Side-chain preferences of a minibinder for a PTS EIIB type-4 domain

The target is a PTS EIIB type-4 domain-containing protein from the Terrabacteria group.

Target sequence: MSVKNLVFTRIDDRLIHGQVMTAWIHQFPECAHIMVVDDQVSRDPFMTKMFQLLLPEGTSIETLSVEDAAPKLKEGLPKQTILLVKFPLTIQRLVDAGVDIDFVNIGGMGMSAGRQRFYKNISASPAEREILKELVSKGIKVEIRIVPANNAVSVEGLLRK

The starting design is an 86-residue minibinder: GSEYERLIELLVEVVMMKGVSKKHREFFLKQVSKLVDKKRKGGKINRKLLEKEIDKAEEVKKLVKEGDEEGIEKVLKELEKLVDMQ

Co-folded model of the target and the binder:
Amino acid sequence: MSVKNLVFTRIDDRLIHGQVMTAWIHQFPECAHIMVVDDQVSRDPFMTKMFQLLLPEGTSIETLSVEDAAPKLKEGLPKQTILLVKFPLTIQRLVDAGVDIDFVNIGGMGMSAGRQRFYKNISASPAEREILKELVSKGIKVEIRIVPANNAVSVEGLLRK
Amino acid sequence: GSEYERLIELLVEVVMMKGVSKKHREFFLKQVSKLVDKKRKGGKINRKLLEKEIDKAEEVKKLVKEGDEEGIEKVLKELEKLVDMQ
């Protein structure tokens, strides 16, 4: 059973940045809420304040640890919400906690220590590649799509090659 | 709009950098928030000042990479002066 009112789930290592996030919000005209799930960001009020500044007026944001987010997501959300995380590991932790995520957009996974190129601008560590394989094996649709104007690229298809 | 968006991108880049202090993050955000507030109230952003503000933000990014705390404070103060001229 999918999460009630969860309209979009995105992995982006910069979380909210510039017009990319605004473009995605506009794809969901009744969505006015962002849930960021990250244990470190949830403990840093500066990050929430900055993200609120960058979002369109009328869009609310909350930042939560995995521990606090999982029960809210399992119970169902009161309004249309975009879920935003930095890492595939965060999605795995939510799924392991019983959150029924059925779709994941990969928008940003840049090159950094321990990561290797996966597809164009998307890089992943060996552990992150194994997490993506696990998500796909559970029937979760995982696709790469940086901006709404791009065609989606199936991660399942990339993993079969 | 691309220059305004560039300044926003620089803010996000800098505040996520390993070498930036809490004090410097707050100060940088404070300056950018003045521009965000002005634009949301329908005010016009002076393009020539905005170009200089972007140049200062690029300089902050470089100084953070170099670990130059005094340089960062100096350039952030210069950014404040430019933003206050808006």
């Amino acid at each position: 059973m999918s999460v009630k009112n969860l309209v979009f789930t995105r992995i982006d290592d910069r979380l909210i940045h510039g017009q990319v996030m605004t473009a995605w919000i506009h794809q969901f005209p009744e969505c006015a809420h962002i849930m960021v799930v990250d244990d470190q960001v949830s403990r840093d009020p500066f990050m929430t304040k900055m993200f609120q500044l960058l979002l369109p007026e009328g869009t609310s944001i909350e930042t939560l640890s995995v521990e606090d987010a999982a029960p809210k997501l399992k119970e169902g959300l009161p309004k249309q919400t975009i879920l935003l995380v930095k890492f595939p590991l965060t999605i795995q932790r939510l799924v392991d906690a019983g959150v029924d995520i059925d779709f994941v957009n990969i928008g940003g996974m840049g090159m950094s220590a321990g990561r290797q190129r996966f597809y164009k601008n998307i890089s992943a560590s060996p552990a992150e590649r194994e997490i993506l394989k696990e998500l796909v094996s559970k029937g979760i649709k995982v696709e790469i799509r940086i901006v709404p104007a791009n065609n989606a690229v199936s991660v399942e298809g990339l993993l079969r090659k | 709009g691309s220059e305004y968006e560039r300044l926003i991108e620089l803010l996000v880049e800098v505040v996520m950098m390993k070498g930036v202090s809490k004090k410097h993050r707050e100060f940088f955000l404070k300056q950018v928030s003045k521009l965000v507030d002005k634009k949301r109230k329908g005010g016009k952003i002076n393009r020539k000042l905005l170009e200089k503000e972007i140049d200062k933000a690029e300089e902050v990014k470089k100084l953070v990479k170099e670990g130059d705390e005094e340089g960062i404070e100096k350039v952030l103060k210069e950014l404040e002066k430019l933003v206050d001229m808006q």

The site combines a largely hydrophobic helical surface of the target (Phe46, Met47, Lys49, Met50, Phe51, Leu53 and Leu54) with loop residues that include Arg14, His17, Gly18, Gln19, Asp44 and Leu55. The binder meets it with helices 1 and 2. All structures and outcomes here are computed from a structural model, and although plausible, they have not been checked by experiment. Each variant is made from, and compared with, the working design, meaning the best sequence up to that point.

(1) E5T and V12W, both in helix 1, together rank lower than the starting design. Trp12 extends beyond valine's contact with target Met50 to reach Phe51 and Leu54, but Thr5 gives up glutamate's packing against target Gln19, and binder Ser33 leaves target Leu53. The added hydrophobic contact apparently does not compensate, although either substitution could be responsible.

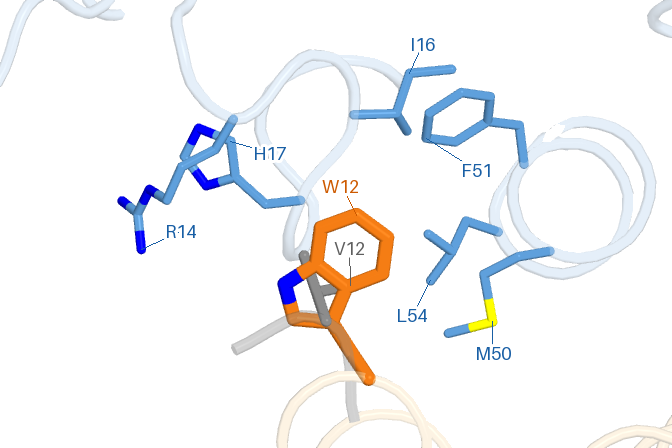
V12W beside target Met50, Phe51 and Leu54, with the old side chain in gray, the new one in orange and target residues in blue. Only one of the repeated predictions is pictured each time, with dashes for its possible hydrogen bonds; the discussion ignores those that don't recur across predictions.

(2) L29Y, in helix 2, is computed to be highly favorable. Tyrosine keeps leucine's contacts with target Phe46, Lys49 and Met50 and adds Leu53, while binder Val15 gains target Met47. A broad, flat ring probably covers this face of the target helix better than a branched aliphatic chain. This variant becomes the working design.

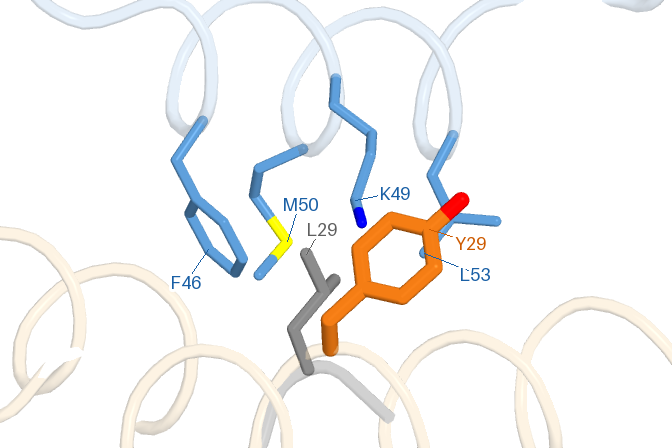
L29Y with target Phe46, Lys49, Met50 and Leu53.

(3) With R25Y and R40F in helix 2, the variant is expected to be a much weaker binder. Binder Arg25 forms a salt bridge with target Asp44 and rests against Phe46 and Met47, while binder Arg40 hydrogen-bonds to the target backbone at Leu53 and Leu55. The variant cannot be placed reliably on the target, so its contacts are unknown, but the loss of one or both polar anchors is a likely cause.

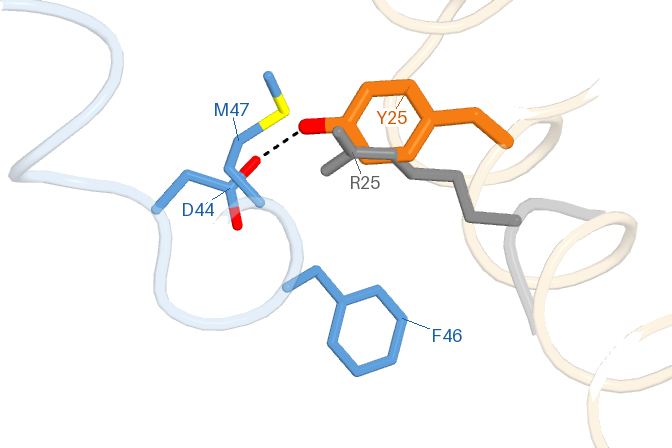
R25Y with target Asp44, Phe46 and Met47.

(4) Combining V12I in helix 1 with Y29F in helix 2 ranks far lower. Phe29 retains tyrosine's partners, and Ile12 adds target His17 and Leu54 to Met50. Contacts are redistributed elsewhere, with losses that include the salt bridge from binder Glu26 to target Lys49. Extra bulk at position 12 may alter how the helices sit, though this pair cannot separate that from removal of the hydroxyl.

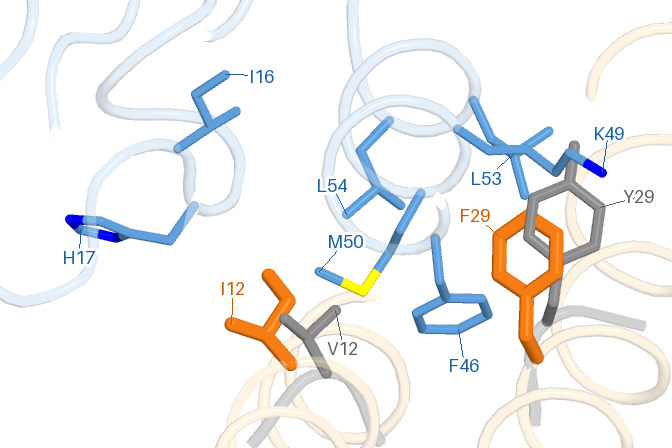
V12I and Y29F with target His17, Phe46, Lys49, Met50, Leu53 and Leu54.

(5) The pair E5S and V32L, one in each helix, is computed to be unfavorable. Binder Glu5 lies against target Gly18 and Gln19 and hydrogen-bonds to the latter's backbone, whereas the shorter serine only grazes Gln19. Binder Leu32 keeps valine's contact with target Met50 but loses Leu53, so both substitutions may contribute.

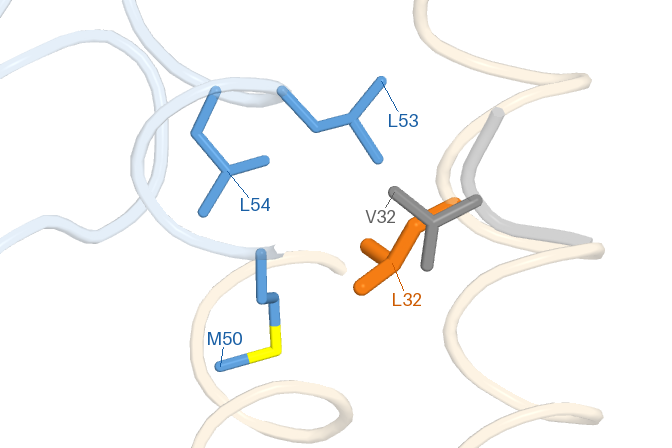
V32L near target Met50, Leu53 and Leu54.

(6) F28H and Y29L, neighbors in helix 2, give a variant that ranks much lower. Binder Phe28 has only marginal contact with target Met50, and histidine has no persistent partner. Leu29 loses target Phe46, and the hydrogen bond of binder Glu5 and salt bridge of binder Glu26 also disappear. The result fits the earlier preference for tyrosine over leucine, though His28 may add to the cost.

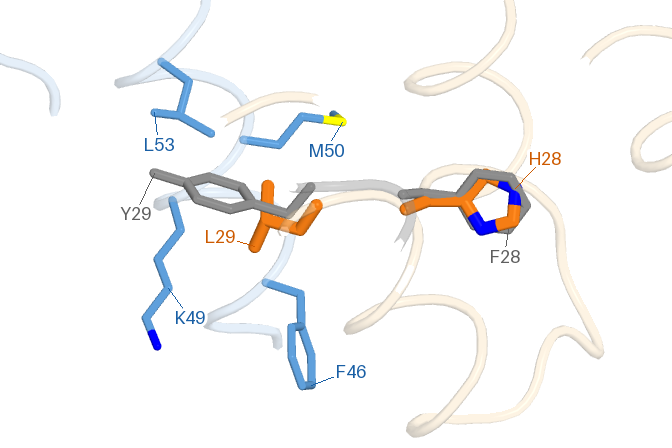
F28H and Y29L with target Phe46, Lys49, Met50 and Leu53.

(7) E9D in helix 1 with Y29W in helix 2 is computed to be strongly unfavorable. Binder Glu9 has a salt bridge to target Arg14 and a hydrogen bond to His17, which Asp9 exchanges for a hydrogen bond to the backbone of target Gly18. Trp29 keeps tyrosine's partners, yet binder Val12 and Val15 lose target Met50 and Met47, respectively. The larger ring may displace helix 1, but its effect is not isolated.

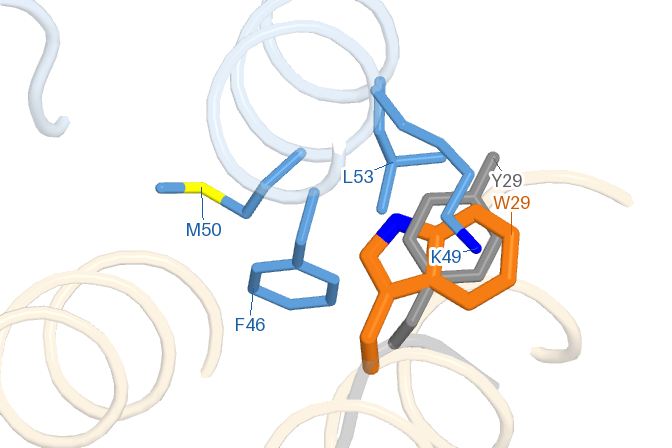
Y29W against target Phe46, Lys49, Met50 and Leu53.

(8) When helix 2 carries E26D and Y29I, a much weaker binder is expected. Ile29 no longer reaches target Leu53, and Asp26 loses the salt bridge to target Lys49 while approaching the like charge of target Asp44. The binder shifts on the site, separating its Glu5 from target Gln19 and breaking the bridge from its Glu9 to target Arg14. Loss of the ring and charge repulsion are both plausible causes.

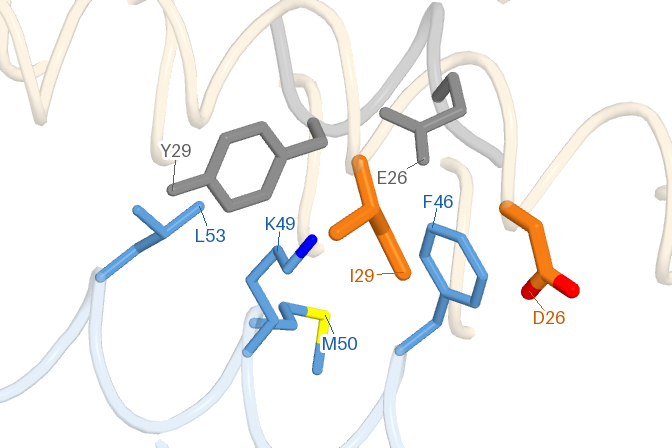
E26D and Y29I with target Phe46, Lys49, Met50 and Leu53.

(9) V32T, in helix 2, leaves the ranking essentially unchanged and is not retained. Threonine has nearly the shape of valine and touches the same target residues, Met50 and Leu53, which suggests that a hydroxyl is tolerated here when shape is preserved.

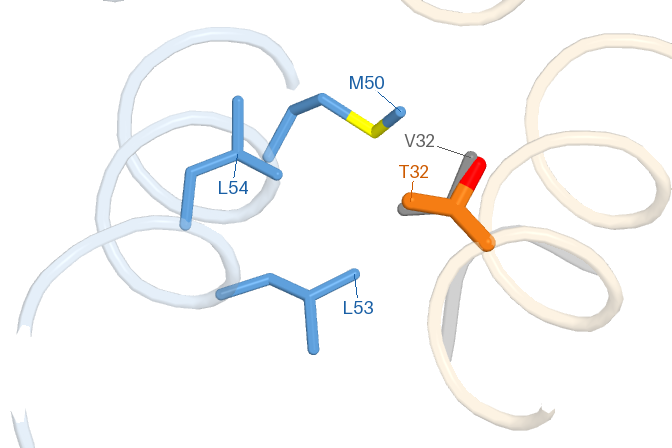
V32T near target Met50, Leu53 and Leu54.

(10) The single substitution Y29R is computed to be unfavorable. Arginine still lies along target Phe46, Lys49 and Met50, but it misses Leu53 and brings a positive charge close to that of Lys49. Binder Val12 and Glu26 also lose packing contacts. A flexible cation seems a poorer match for this patch than a neutral ring.

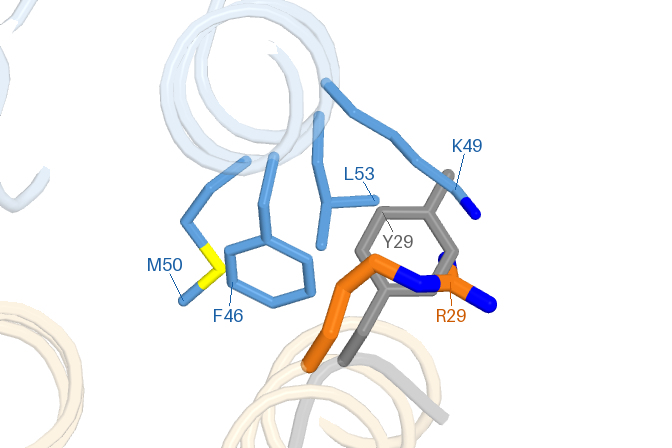
Y29R with target Phe46, Lys49, Met50 and Leu53.

(11) V12F, in helix 1, ranks far below the working design. Where valine touches only target Met50, phenylalanine also reaches Arg14, Phe51 and Leu54. However, binder Glu5 loses its backbone hydrogen bond, and binder Val15 and Val32 lose target Met47 and Leu53, respectively. Together with the tryptophan and isoleucine variants, this suggests that larger residues at position 12 gain local contact at the expense of the overall fit.

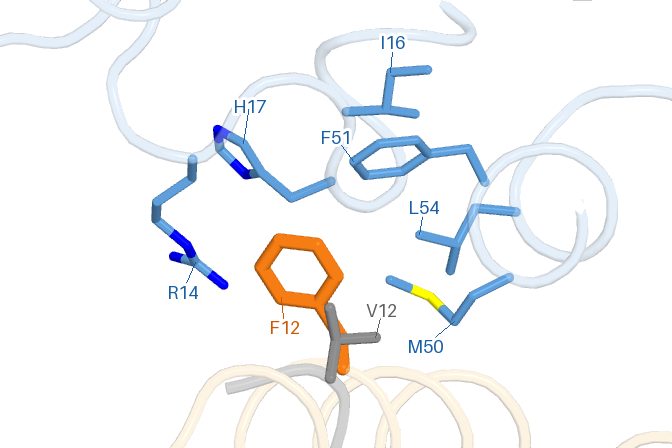
V12F among target Arg14, Met50, Phe51 and Leu54.

(12) With V15I, a turn further along helix 1, the design is expected to be a weaker binder. Isoleucine keeps target Phe46 and Met50 but loses Met47, and binder Val12 parts from target Met50. There appears to be little room for the additional carbon.

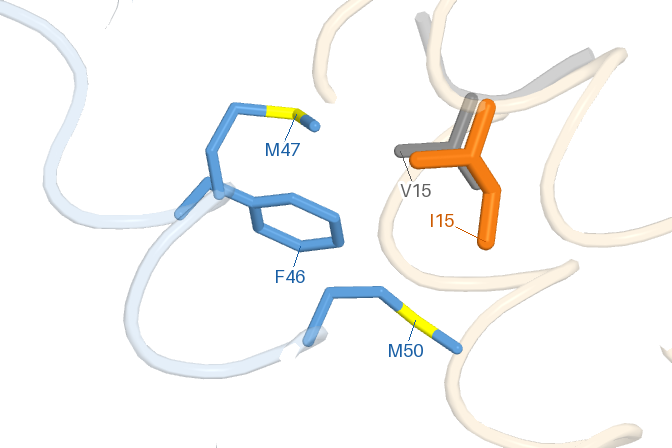
V15I with target Phe46, Met47 and Met50.

(13) E26D alone is computed to be about neutral and is not carried forward. The shorter aspartate loses the salt bridge to target Lys49 and only brushes Phe46, so these contacts seem dispensable. By inference, the large drop in variant 8 owes more to Y29I, or to the combination, than to E26D itself.

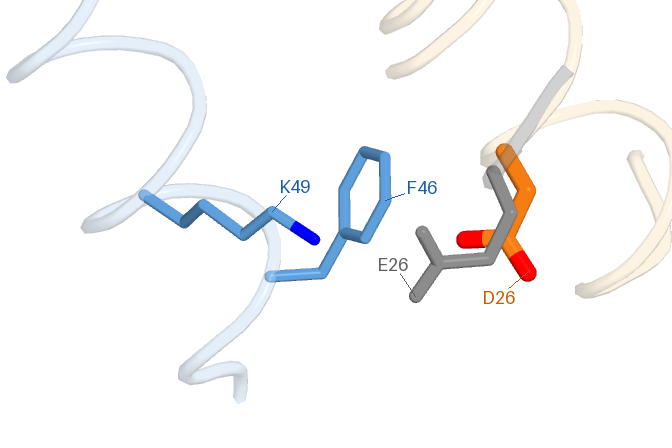
E26D near target Phe46 and Lys49.

(14) I8M and E9Q, adjacent in helix 1, rank level with the working design, which stays in place. Met8 packs against target Leu54, which isoleucine scarcely reaches, while Gln9 reduces glutamate's bonds with target Arg14 and His17 to glancing contacts. Binder Glu13 takes up a salt bridge to target Arg14, so gains and losses may cancel.

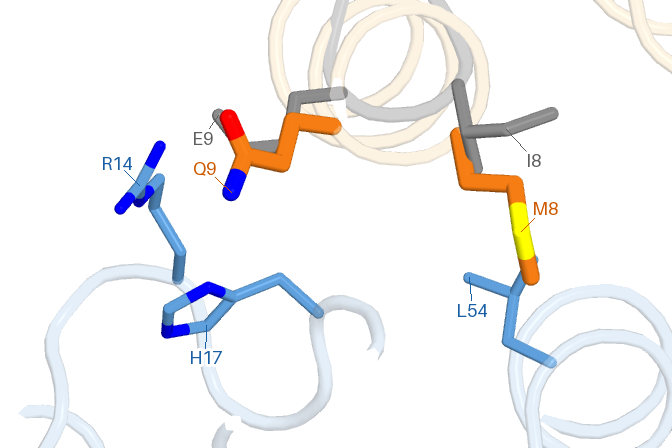
I8M and E9Q with target Arg14, His17 and Leu54.

(15) For E9S with Y29F, predicted binding is about unchanged, and neither is kept. Ser9 replaces the salt bridge to target Arg14 with a hydrogen bond and loses His17, while Phe29 preserves all of tyrosine's partners. The ring therefore seems to matter more than its hydroxyl, which points to V12I as the likelier liability in variant 4.

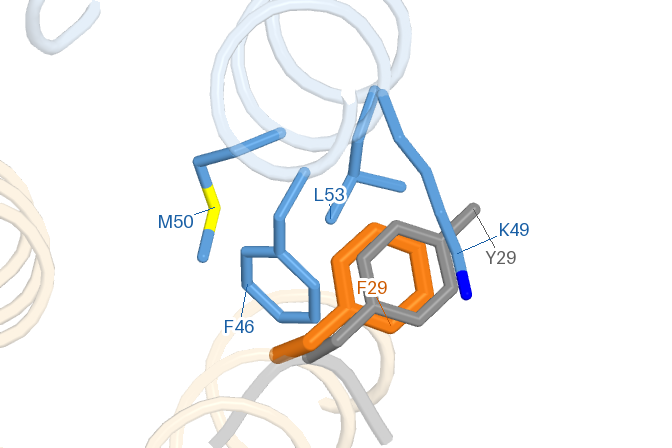
Y29F against target Phe46, Lys49, Met50 and Leu53.

(16) E9D and V15S, both in helix 1, are expected to give a stronger binder. Asp9 keeps the salt bridge to target Arg14, packs against His17 instead of hydrogen-bonding to it, and adds a hydrogen bond to the Gly18 backbone. Ser15 retains only target Phe46, but binder Met16 gains target Met50 and Phe51, and binder Val12 gains target Leu54. The shorter side chains may let helix 1 settle closer, although neither can be credited alone. Both enter the working design, and the presence of Asp9 here makes Trp29 the more probable problem in variant 7.

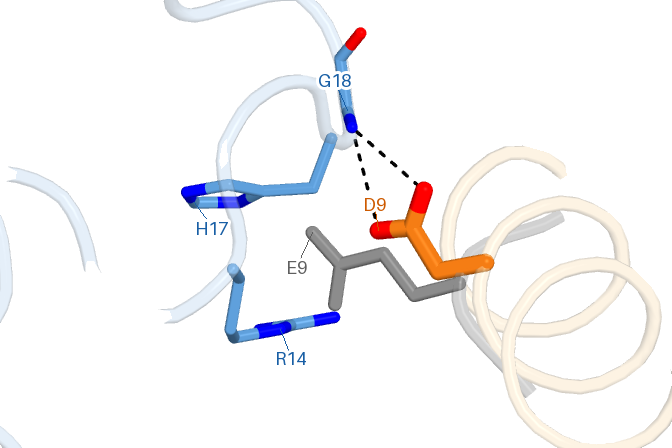
E9D with target Arg14, His17 and Gly18.

(17) D9Y in helix 1 and V32I in helix 2 together rank lower than the new working design. Tyr9 rests on target His17 but forfeits the bonds to Arg14 and Gly18, and binder Glu5 loses its contact with target Gly18. Since Ile32 keeps valine's contacts with target Met50 and Leu53, the lost polar interactions are the likelier explanation.

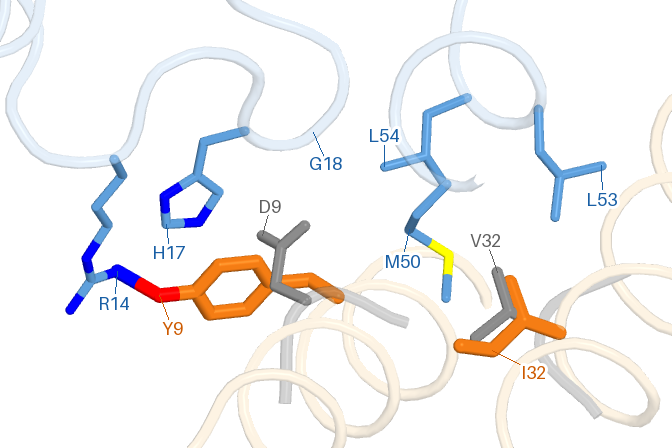
D9Y and V32I with target Arg14, His17, Gly18, Met50 and Leu53.

(18) S33K, in helix 2, makes no appreciable difference to the ranking and is not adopted. Lysine touches target Leu53 as serine does, and its charge finds no partner on the target.

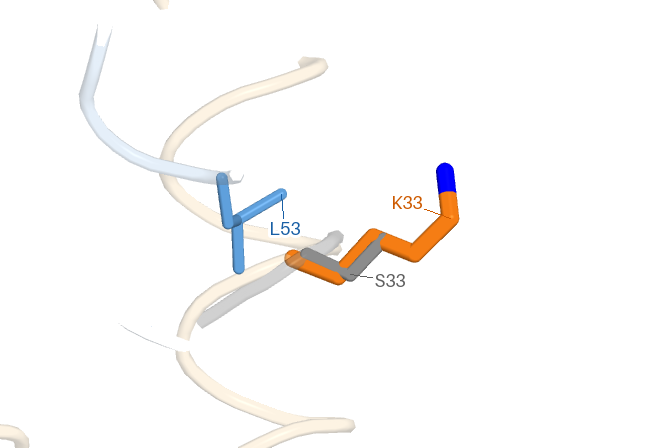
S33K beside target Leu53.

The best design overall is variant 16, which carries E9D, V15S and L29Y. It ranks far higher than the starting design, and its interface is predicted with confidence.

Final sequence: GSEYERLIDLLVEVSMMKGVSKKHREFFYKQVSKLVDKKRKGGKINRKLLEKEIDKAEEVKKLVKEGDEEGIEKVLKELEKLVDMQ

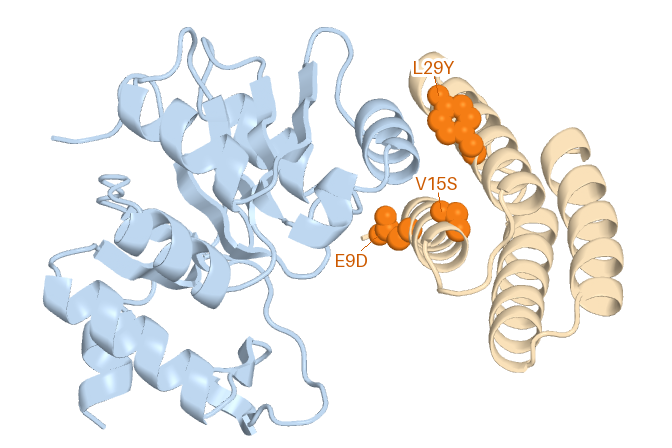
The final complex, with the target in pale blue, the binder in pale orange and the side chains from E9D, V15S and L29Y as orange spheres.

The predictions favor, above all, a single aromatic ring at binder position 29, lying across target Lys49, Met50 and Leu53. Tyrosine is best supported and phenylalanine appears acceptable, whereas variants with leucine, isoleucine, tryptophan or arginine rank lower. On helix 1 they favor compact residues, valine at 12 and serine at 15 (tested only with Asp9), alongside Met16 on the target's hydrophobic surface. Every variant that enlarges position 12 or 15 ranks lower, even when local contacts increase.

Around this core, the predictions favor polar anchors: binder Glu5 at target Gln19, binder Asp9 at target Arg14 and Gly18, binder Arg25 at target Asp44, and binder Arg40 at the backbone of target Leu53 and Leu55. The evidence for these comes from paired substitutions, but it argues against shortening position 5 or placing aromatic residues at 9, 25 and 40. Binder positions 26, 32 and 33 are more permissive, accepting aspartate, threonine and lysine, respectively, with little computed change.